# Nanobody substitutions against an acidic site on a DUF2750 protein

A helical aspartate is the most distinctive residue of this site, because a run of the nanobody's CDR1 residues hydrogen-bonds to it. It belongs to the target, a DUF2750 domain-containing protein from Pseudoalteromonas.

Target sequence: MSETNQREILAEFLTQSTTAQSVWALQDKASEDWVVLDSPNFENAEVMPVWSTKELAQVHCVQEWQEFEPSEISITDWLDYWLEDLKEDDIVIGVNWAEEGDIVELEVTDFSQALASIVPVKA

Starting nanobody: QLQLVESGGGLVQAGGSMRLSCAASGSMRAHRMGWHRQAPGKQRELVAAIQAGKIDYDDSVKGRFTISRDNTKNTVYLQMNSLKVEDTAVYYCARKGIGFGAEDYWGQGTQVTVSS

Here is the predicted structure of the unmutated complex.
Amino acid sequence: MSETNQREILAEFLTQSTTAQSVWALQDKASEDWVVLDSPNFENAEVMPVWSTKELAQVHCVQEWQEFEPSEISITDWLDYWLEDLKEDDIVIGVNWAEEGDIVELEVTDFSQALASIVPVKA
Amino acid sequence: QLQLVESGGGLVQAGGSMRLSCAASGSMRAHRMGWHRQAPGKQRELVAAIQAGKIDYDDSVKGRFTISRDNTKNTVYLQMNSLKVEDTAVYYCARKGIGFGAEDYWGQGTQVTVSS
């Protein structure tokens, strides 16, 4: 798989998420747990999968993730609440995560800077 | 290792007010923070919880207790008004881990005693 494909994954994610002003992660409503995994790319870190749309996240709610559902985190909530906690918990971000193929993982500060660098869509 | 330290408990007369504090040694902005209580001979029960902008209360305290958070001090508060004898318990602060299987953290507890 190529660096061009990884760049396209990130670019599509950033375009869609900043247009919608949100990201999607997976949460089990009953336990209020979120999906995180061991990171293959960052030693001693977990990865939190996120998607740019609800539909992209929904595809993964199968098998061992069947109890989870897409949960929206606004970019405002991301910056106000999630950024610092994810950083302290050594959690990196899996961008439009897929089980196989190209995996784009970013440290949470780099991910958040990428989100903030695109001009928000105003009402 | 995250640490949670409760304070503010003590003796108060029925109808009185008390404010509990829970200071965390780390960030708790996105984590679900909760106050639980355990009366003698009873199971520990949730009193109030806060996660980002969502707040939940047990029905027995709704309208009398208020949970709030100061993110700049990493501190969660429980304001308890119109206290009743049945509110007597050890009050514990808890922080839920974000991922499934992540460790939850509990404070040591603070005693609240409501006299008639």

Numbering is sequential along each chain, with no antibody scheme, which makes that aspartate D85. Near it are the target's Y81, W82, E84 and E88, while its loops contribute E32, D33, W34 and F68.

All structures, and all verdicts on whether binding rises, falls or holds, are computed rather than measured. Each variant is built on and compared with the best design so far, called the template.

## 1. S27Y and K96S

In CDR1, S27 lies against the target's E84, D85 and E88, hydrogen-bonding to D85 and E88. In CDR3, K96 bonds to the target's S31 backbone, rests on E32 and forms a salt bridge with D33.

The predicted affinity trails the template's by a wide margin. No reliable pose emerges, so there are no new contacts to inspect. Tyrosine may crowd the helix, and serine cannot replace lysine's charge.

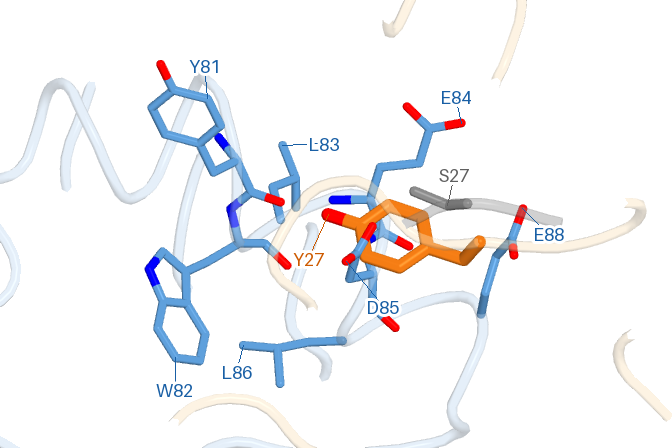
S27Y is overlaid on the template's pose near target E84, D85 and E88, with the old side chain gray, the new one orange and target residues blue. Dashes in these pictures mark polar contacts in a single prediction; the text follows the consensus of the predictions, so the two can differ.

## 2. A30G and R95K

A30 in CDR1 nestles against the target's Y81, W82 and D85, and its backbone bonds to D85. R95 in CDR3 only grazes target D89.

Against the template, the computed outcome is a large loss, with the binder's placement uncertain. Glycine may give up useful packing and loosen the loop, although R95K could also contribute.

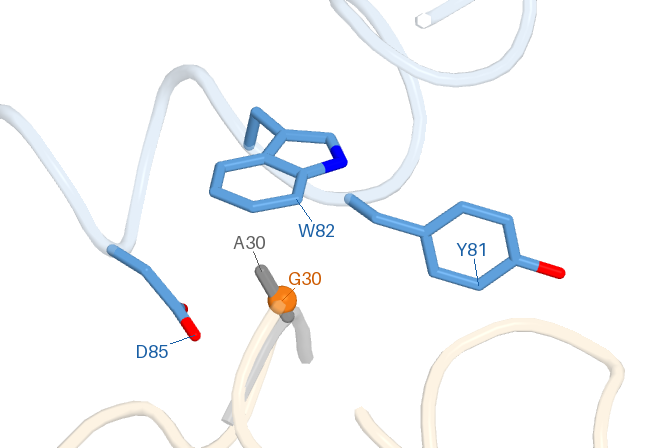
A30G is overlaid on the template's pose beside target Y81, W82 and D85.

## 3. A30L and R32N

Here the alanine facing target Y81, W82 and D85 grows to leucine. Also in CDR1, R32 gives up the side chain that forms a salt bridge with target E32.

This pair is predicted to be a major regression, and it yields no dependable complex. Leucine may not fit so close to the helix, and asparagine is short and neutral.

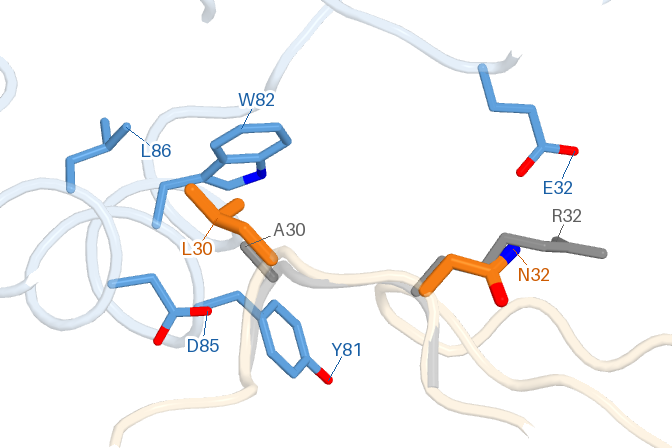
A30L and R32N are placed on the template's pose with target E32, Y81, W82 and D85.

## 4. R32N and I98N

The binder's R32, partner of target E32, now changes along with I98. This CDR3 residue contacts the target's W34 and W82 and pairs backbone to backbone with W34.

The modelled grip is far looser than before, with no trustworthy pose. Plausible costs are the missing charge pair and a polar amide placed against tryptophan rings.

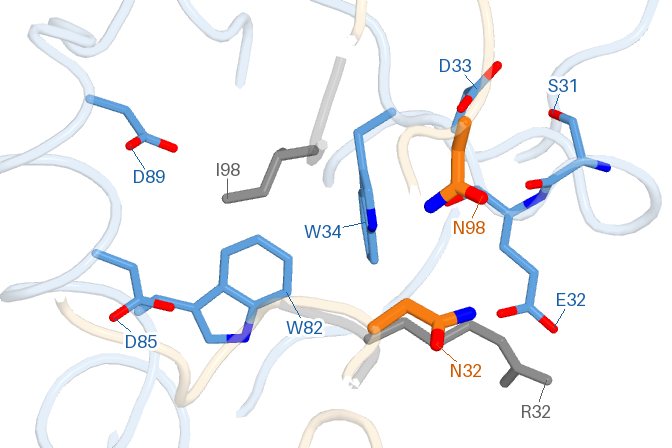
I98N and R32N are placed on the template's pose near target E32, W34 and W82.

## 5. M28V

M28 sits in CDR1 and makes only glancing contact with target D85.

Under M28V, predicted affinity moves upward, and this variant becomes the template. Valine is just as marginal a contact, and neighbouring S27 stops packing against target E88, so the contacts do not explain the gain. A β-branched residue may help shape the loop.

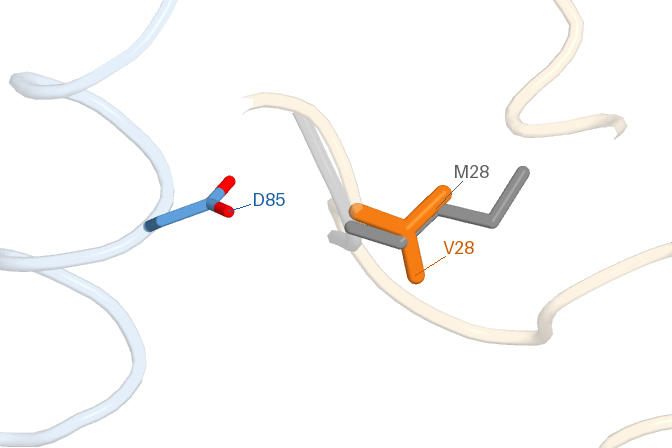
M28V is shown beside target D85.

## 6. K96Y

In the template carrying V28, the binder's K96 leans on target E32 and pairs with D33.

The predicted affinity with tyrosine falls far below the template's, and the binding mode is unresolved. This lone substitution suggests that the acidic loop needs a flexible, positive partner, though the ring's bulk could matter too.

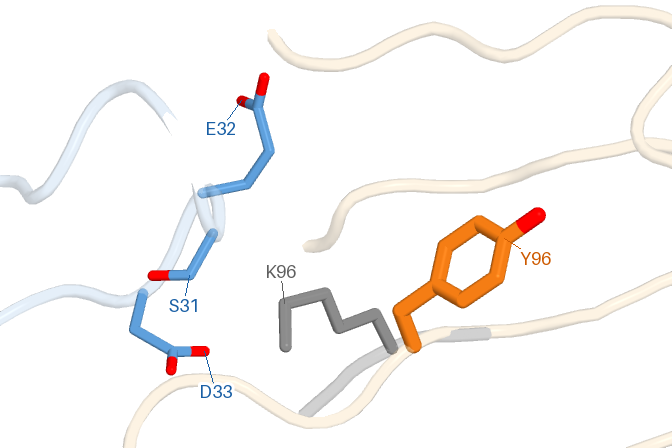
K96Y is overlaid on the template's pose beside target S31, E32 and D33.

## 7. S27R and F100R

The binder's S27 touches target E84 and bonds to D85 and E88. F100 in CDR3 rests against target D33 and F68.

Relative to the template, the computed result is a heavy loss, without a convincing pose. Extra positive charge is apparently not enough, even on an acidic surface. These positions may instead need a compact hydrogen-bonding group and a hydrophobic one, respectively.

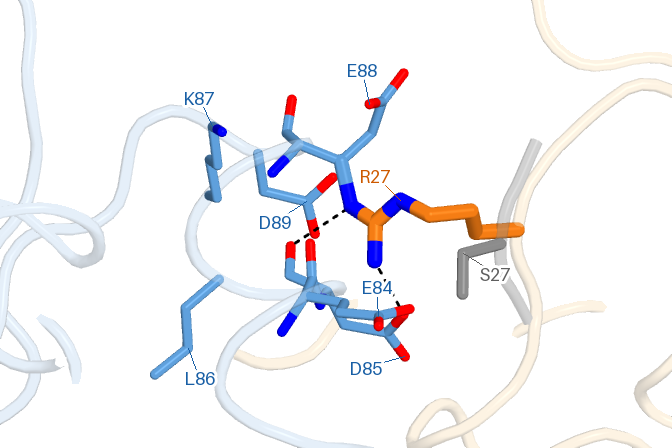
S27R is shown with target E84, D85, E88 and D89.

## 8. R29F and K96M

R29 in CDR1 forms a salt bridge with target E84, lies on Y81 and bonds to the D80 backbone, while its own backbone bonds to D85. The binder's K96 pairs with target D33.

The prediction is a steep regression, and the binder cannot be placed reliably. Methionine approximates lysine's shape without its charge, which fits a need for a cation at 96, but R29F may share the blame.

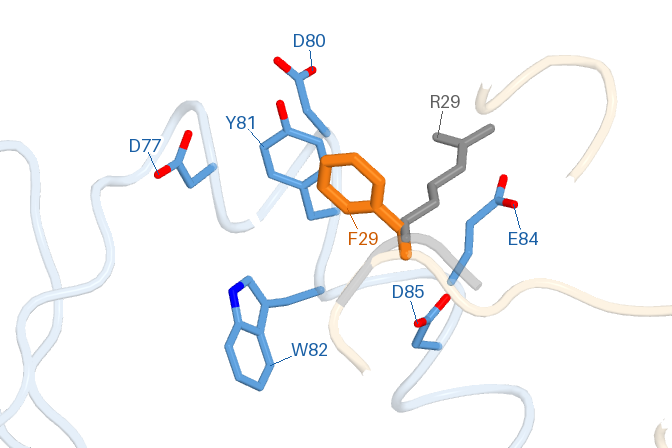
R29F is placed on the template's pose near target D80, Y81, E84 and D85.

## 9. R29G and F100I

This variant removes the R29 side chain, which reaches target D80, Y81 and E84. It also swaps the F100 ring, against target D33 and F68, for isoleucine.

The modelled grip is far tighter than before, and both substitutions join V28 in the template. G29 keeps the backbone bond to D85. I100 still meets D33 and F68, and it pairs with the backbone of target W34.

Elsewhere, the binder's A30 trades packing against target Y81 for a backbone-to-backbone bond with it. Binder S27 settles against D85 and framework R69 against Y81, while I98 leaves W82. Glycine may let CDR1 seat better, but this variant alone cannot divide the credit.

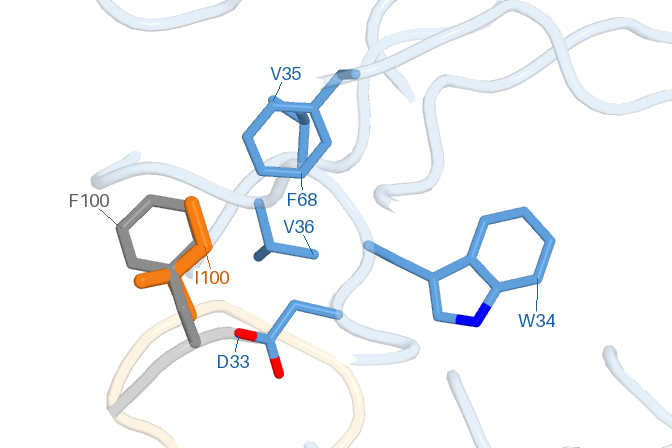
F100I is shown with target D33, W34 and F68.

## 10. R32Y and Q51M

The binder's R32 pairs with target E32, while Q51 in CDR2 just brushes target W34 and W82.

Predicted affinity lags far behind the template's, and no credible pose results. Every replacement of R32 so far removes its charge and fares badly, which suggests that the salt bridge matters, although each comes with a second substitution.

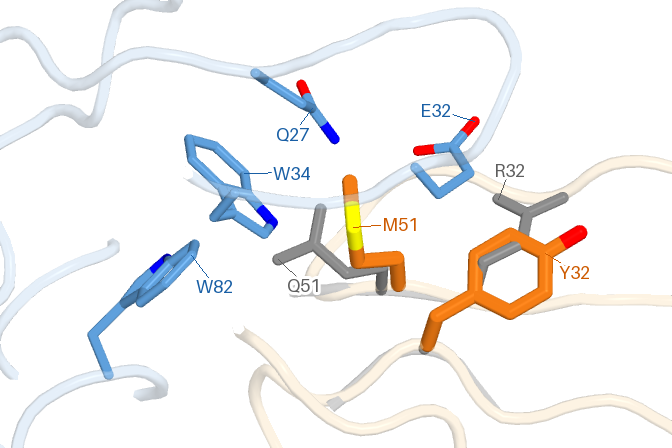
Q51M and R32Y are shown with target E32, W34 and W82.

## 11. A30V and K96H

The binder's A30 now fits against target W82 and D85, with backbone bonds to Y81 and D85. K96 engages the target's S31, E32 and D33.

Compared with the template, the computed outcome is a large loss, and the geometry is uncertain. Valine may be too wide for alanine's space, while histidine is shorter than lysine and mostly uncharged at neutral pH.

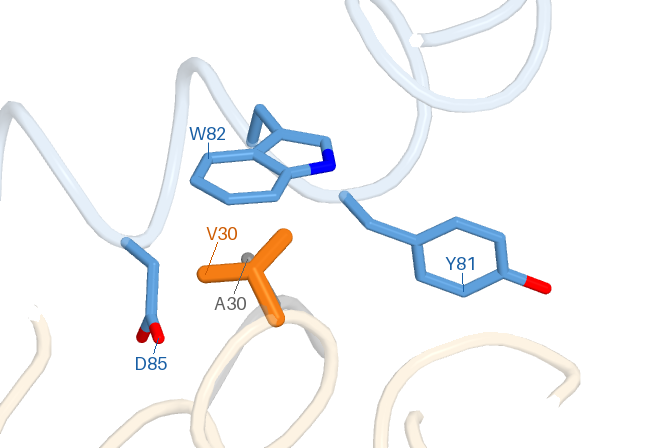
A30V is shown beside target Y81, W82 and D85.

## 12. G29R

The binder's G29, whose backbone bonds to target D85, returns to arginine while I100 stays.

The variant is predicted to regress sharply. Arginine regains its contacts with target D80 and Y81, and binder A30 and I98 again lie against Y81 and W82, respectively. However, A30 loses its backbone bond to Y81, S27 its packing against D85, and R95 a salt bridge with target E88.

This isolates position 29, where glycine is favored despite touching less. The likely reason is that it lets the surrounding loop fit the helix.

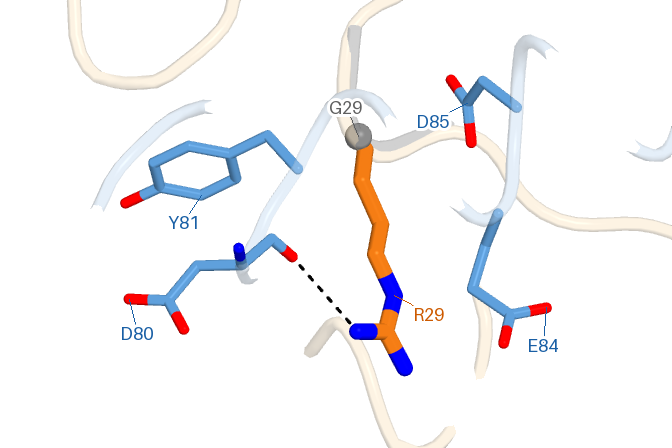
G29R is shown with target D80, Y81, E84 and D85.

## 13. G26L

G26 in CDR1 only skims target E88.

Under G26L, computed affinity drops a long way. Leucine does contact E88, and binder A30 regains packing against Y81, but the R95 salt bridge with E88 and the packing of S27 against D85 disappear. G29R shares those losses, suggesting that bulk at either glycine disturbs the same arrangement.

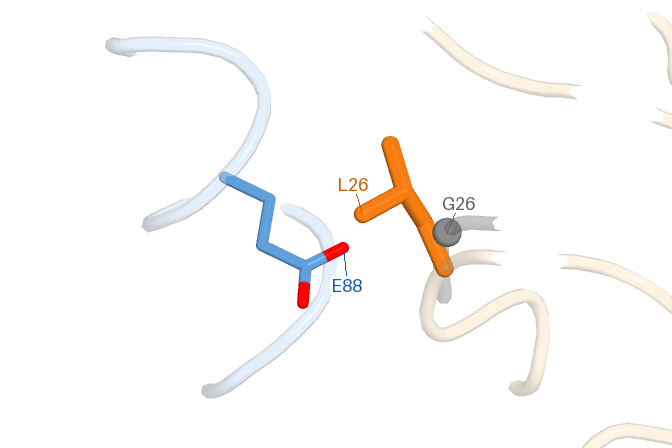
G26L is shown beside target E88.

## 14. S27N and G99P

The binder's S27 sits against target E84 and D85, bonding to D85 and E88. G99 in CDR3 lightly touches target D33, W34 and V36.

The expected affinity is far below the template's, with no settled pose. Asparagine may miss serine's bonding geometry, or proline may distort the backbone between I98 and I100, which pair with target W34.

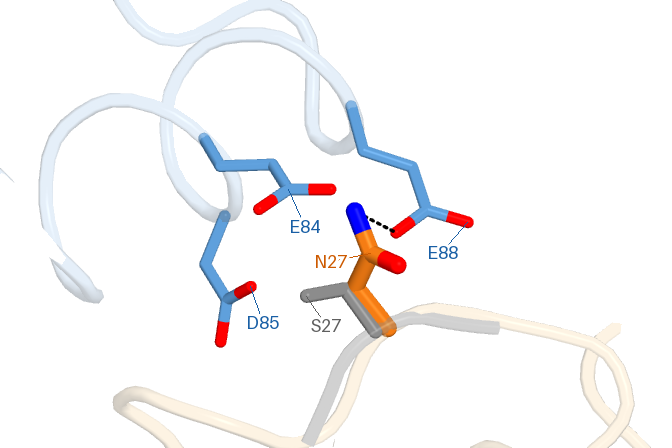
S27N is shown with target E84, D85 and E88.

## 15. A52G and I100V

Each side chain loses one carbon. A52 in CDR2 rests on target Y81, and I100 on target D33 and F68.

With the template as the reference, the prediction is a large loss. V100 retains isoleucine's contacts, whereas G52 hardly reaches Y81. That points toward the missing alanine methyl, though thinner packing by valine cannot be excluded.

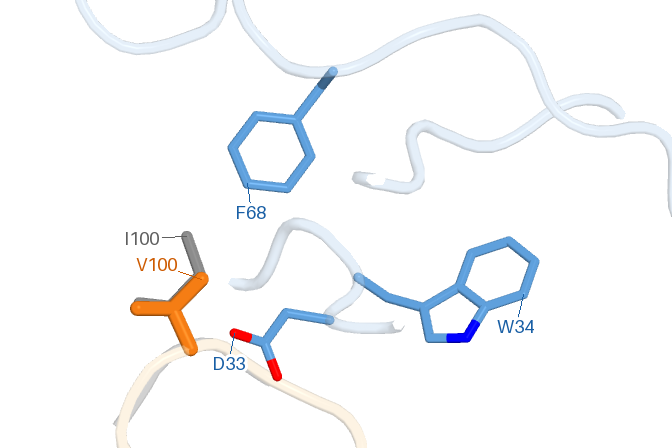
I100V is shown with target D33, W34 and F68.

## 16. G53S and I100M

G53 in CDR2 has only faint contact with target D77 and Y81. The binder's I100 lies against target D33 and F68 and pairs with the W34 backbone.

This pair is a predicted improvement on the template, and both substitutions are kept. S53 hydrogen-bonds to D77, and binder S27 adds a hydrogen bond to target E88. M100 stays against D33 and F68 but loses the W34 bond. The new polar contacts may outweigh that loss, although neither substitution is tested alone.

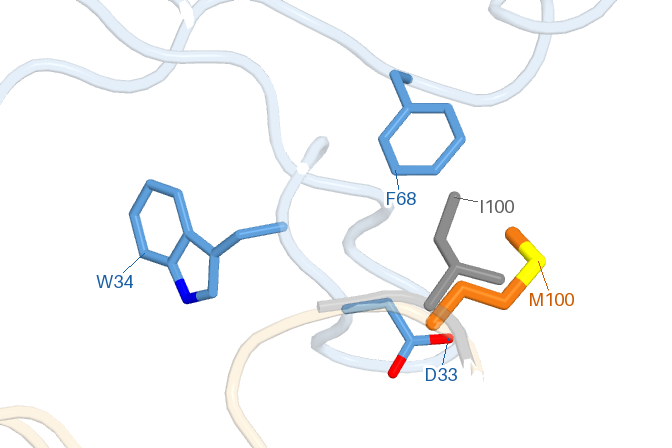
I100M is shown with target D33, W34 and F68.

## What this target wants from a binder

The best design overall is variant 16, carrying M28V, R29G, G53S and F100M. It is predicted to bind far better than the start, and its modelled interface is well defined.

Final nanobody: QLQLVESGGGLVQAGGSMRLSCAASGSVGAHRMGWHRQAPGKQRELVAAIQASKIDYDDSVKGRFTISRDNTKNTVYLQMNSLKVEDTAVYYCARKGIGMGAEDYWGQGTQVTVSS

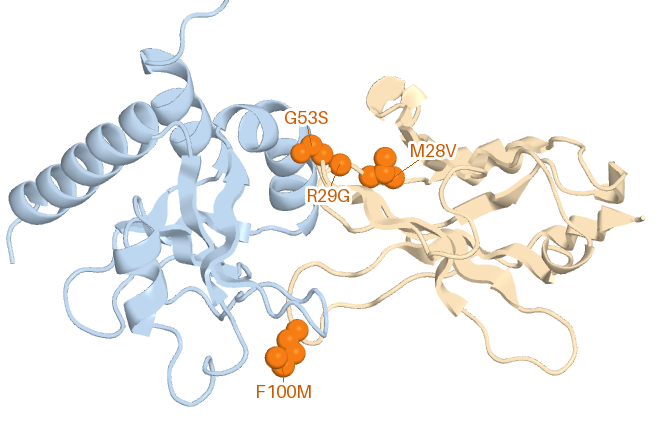
The final complex shows the target in pale blue and the binder in pale orange, with side chains that differ from the start as orange spheres.

The predictions favor a compact CDR1 that presents its backbone to target D85. Single substitutions support glycine over leucine at 26, valine over methionine at 28 and glycine over arginine at 29. Paired changes suggest keeping S27 and A30. The binder's H31, never varied, hydrogen-bonds to target D85 and D89.

They also favor positive side chains with specific partners: binder R32 with target E32, R95 with E88 and K96 with D33. Only K96 is tested alone. The target's aromatics appear to suit hydrophobic partners, with binder A52 on Y81, I98 on W34 and methionine or isoleucine at 100 on F68. At 53, a small hydroxyl side chain can reach target D77.

The changes to avoid, on these predictions, are enlarging the small CDR1 residues, neutralizing 32 or 96 and adding arginine simply because the target is acidic. More tentatively, avoid glycine at 30 or 52, proline at 99 and polar side chains at 98 or 100.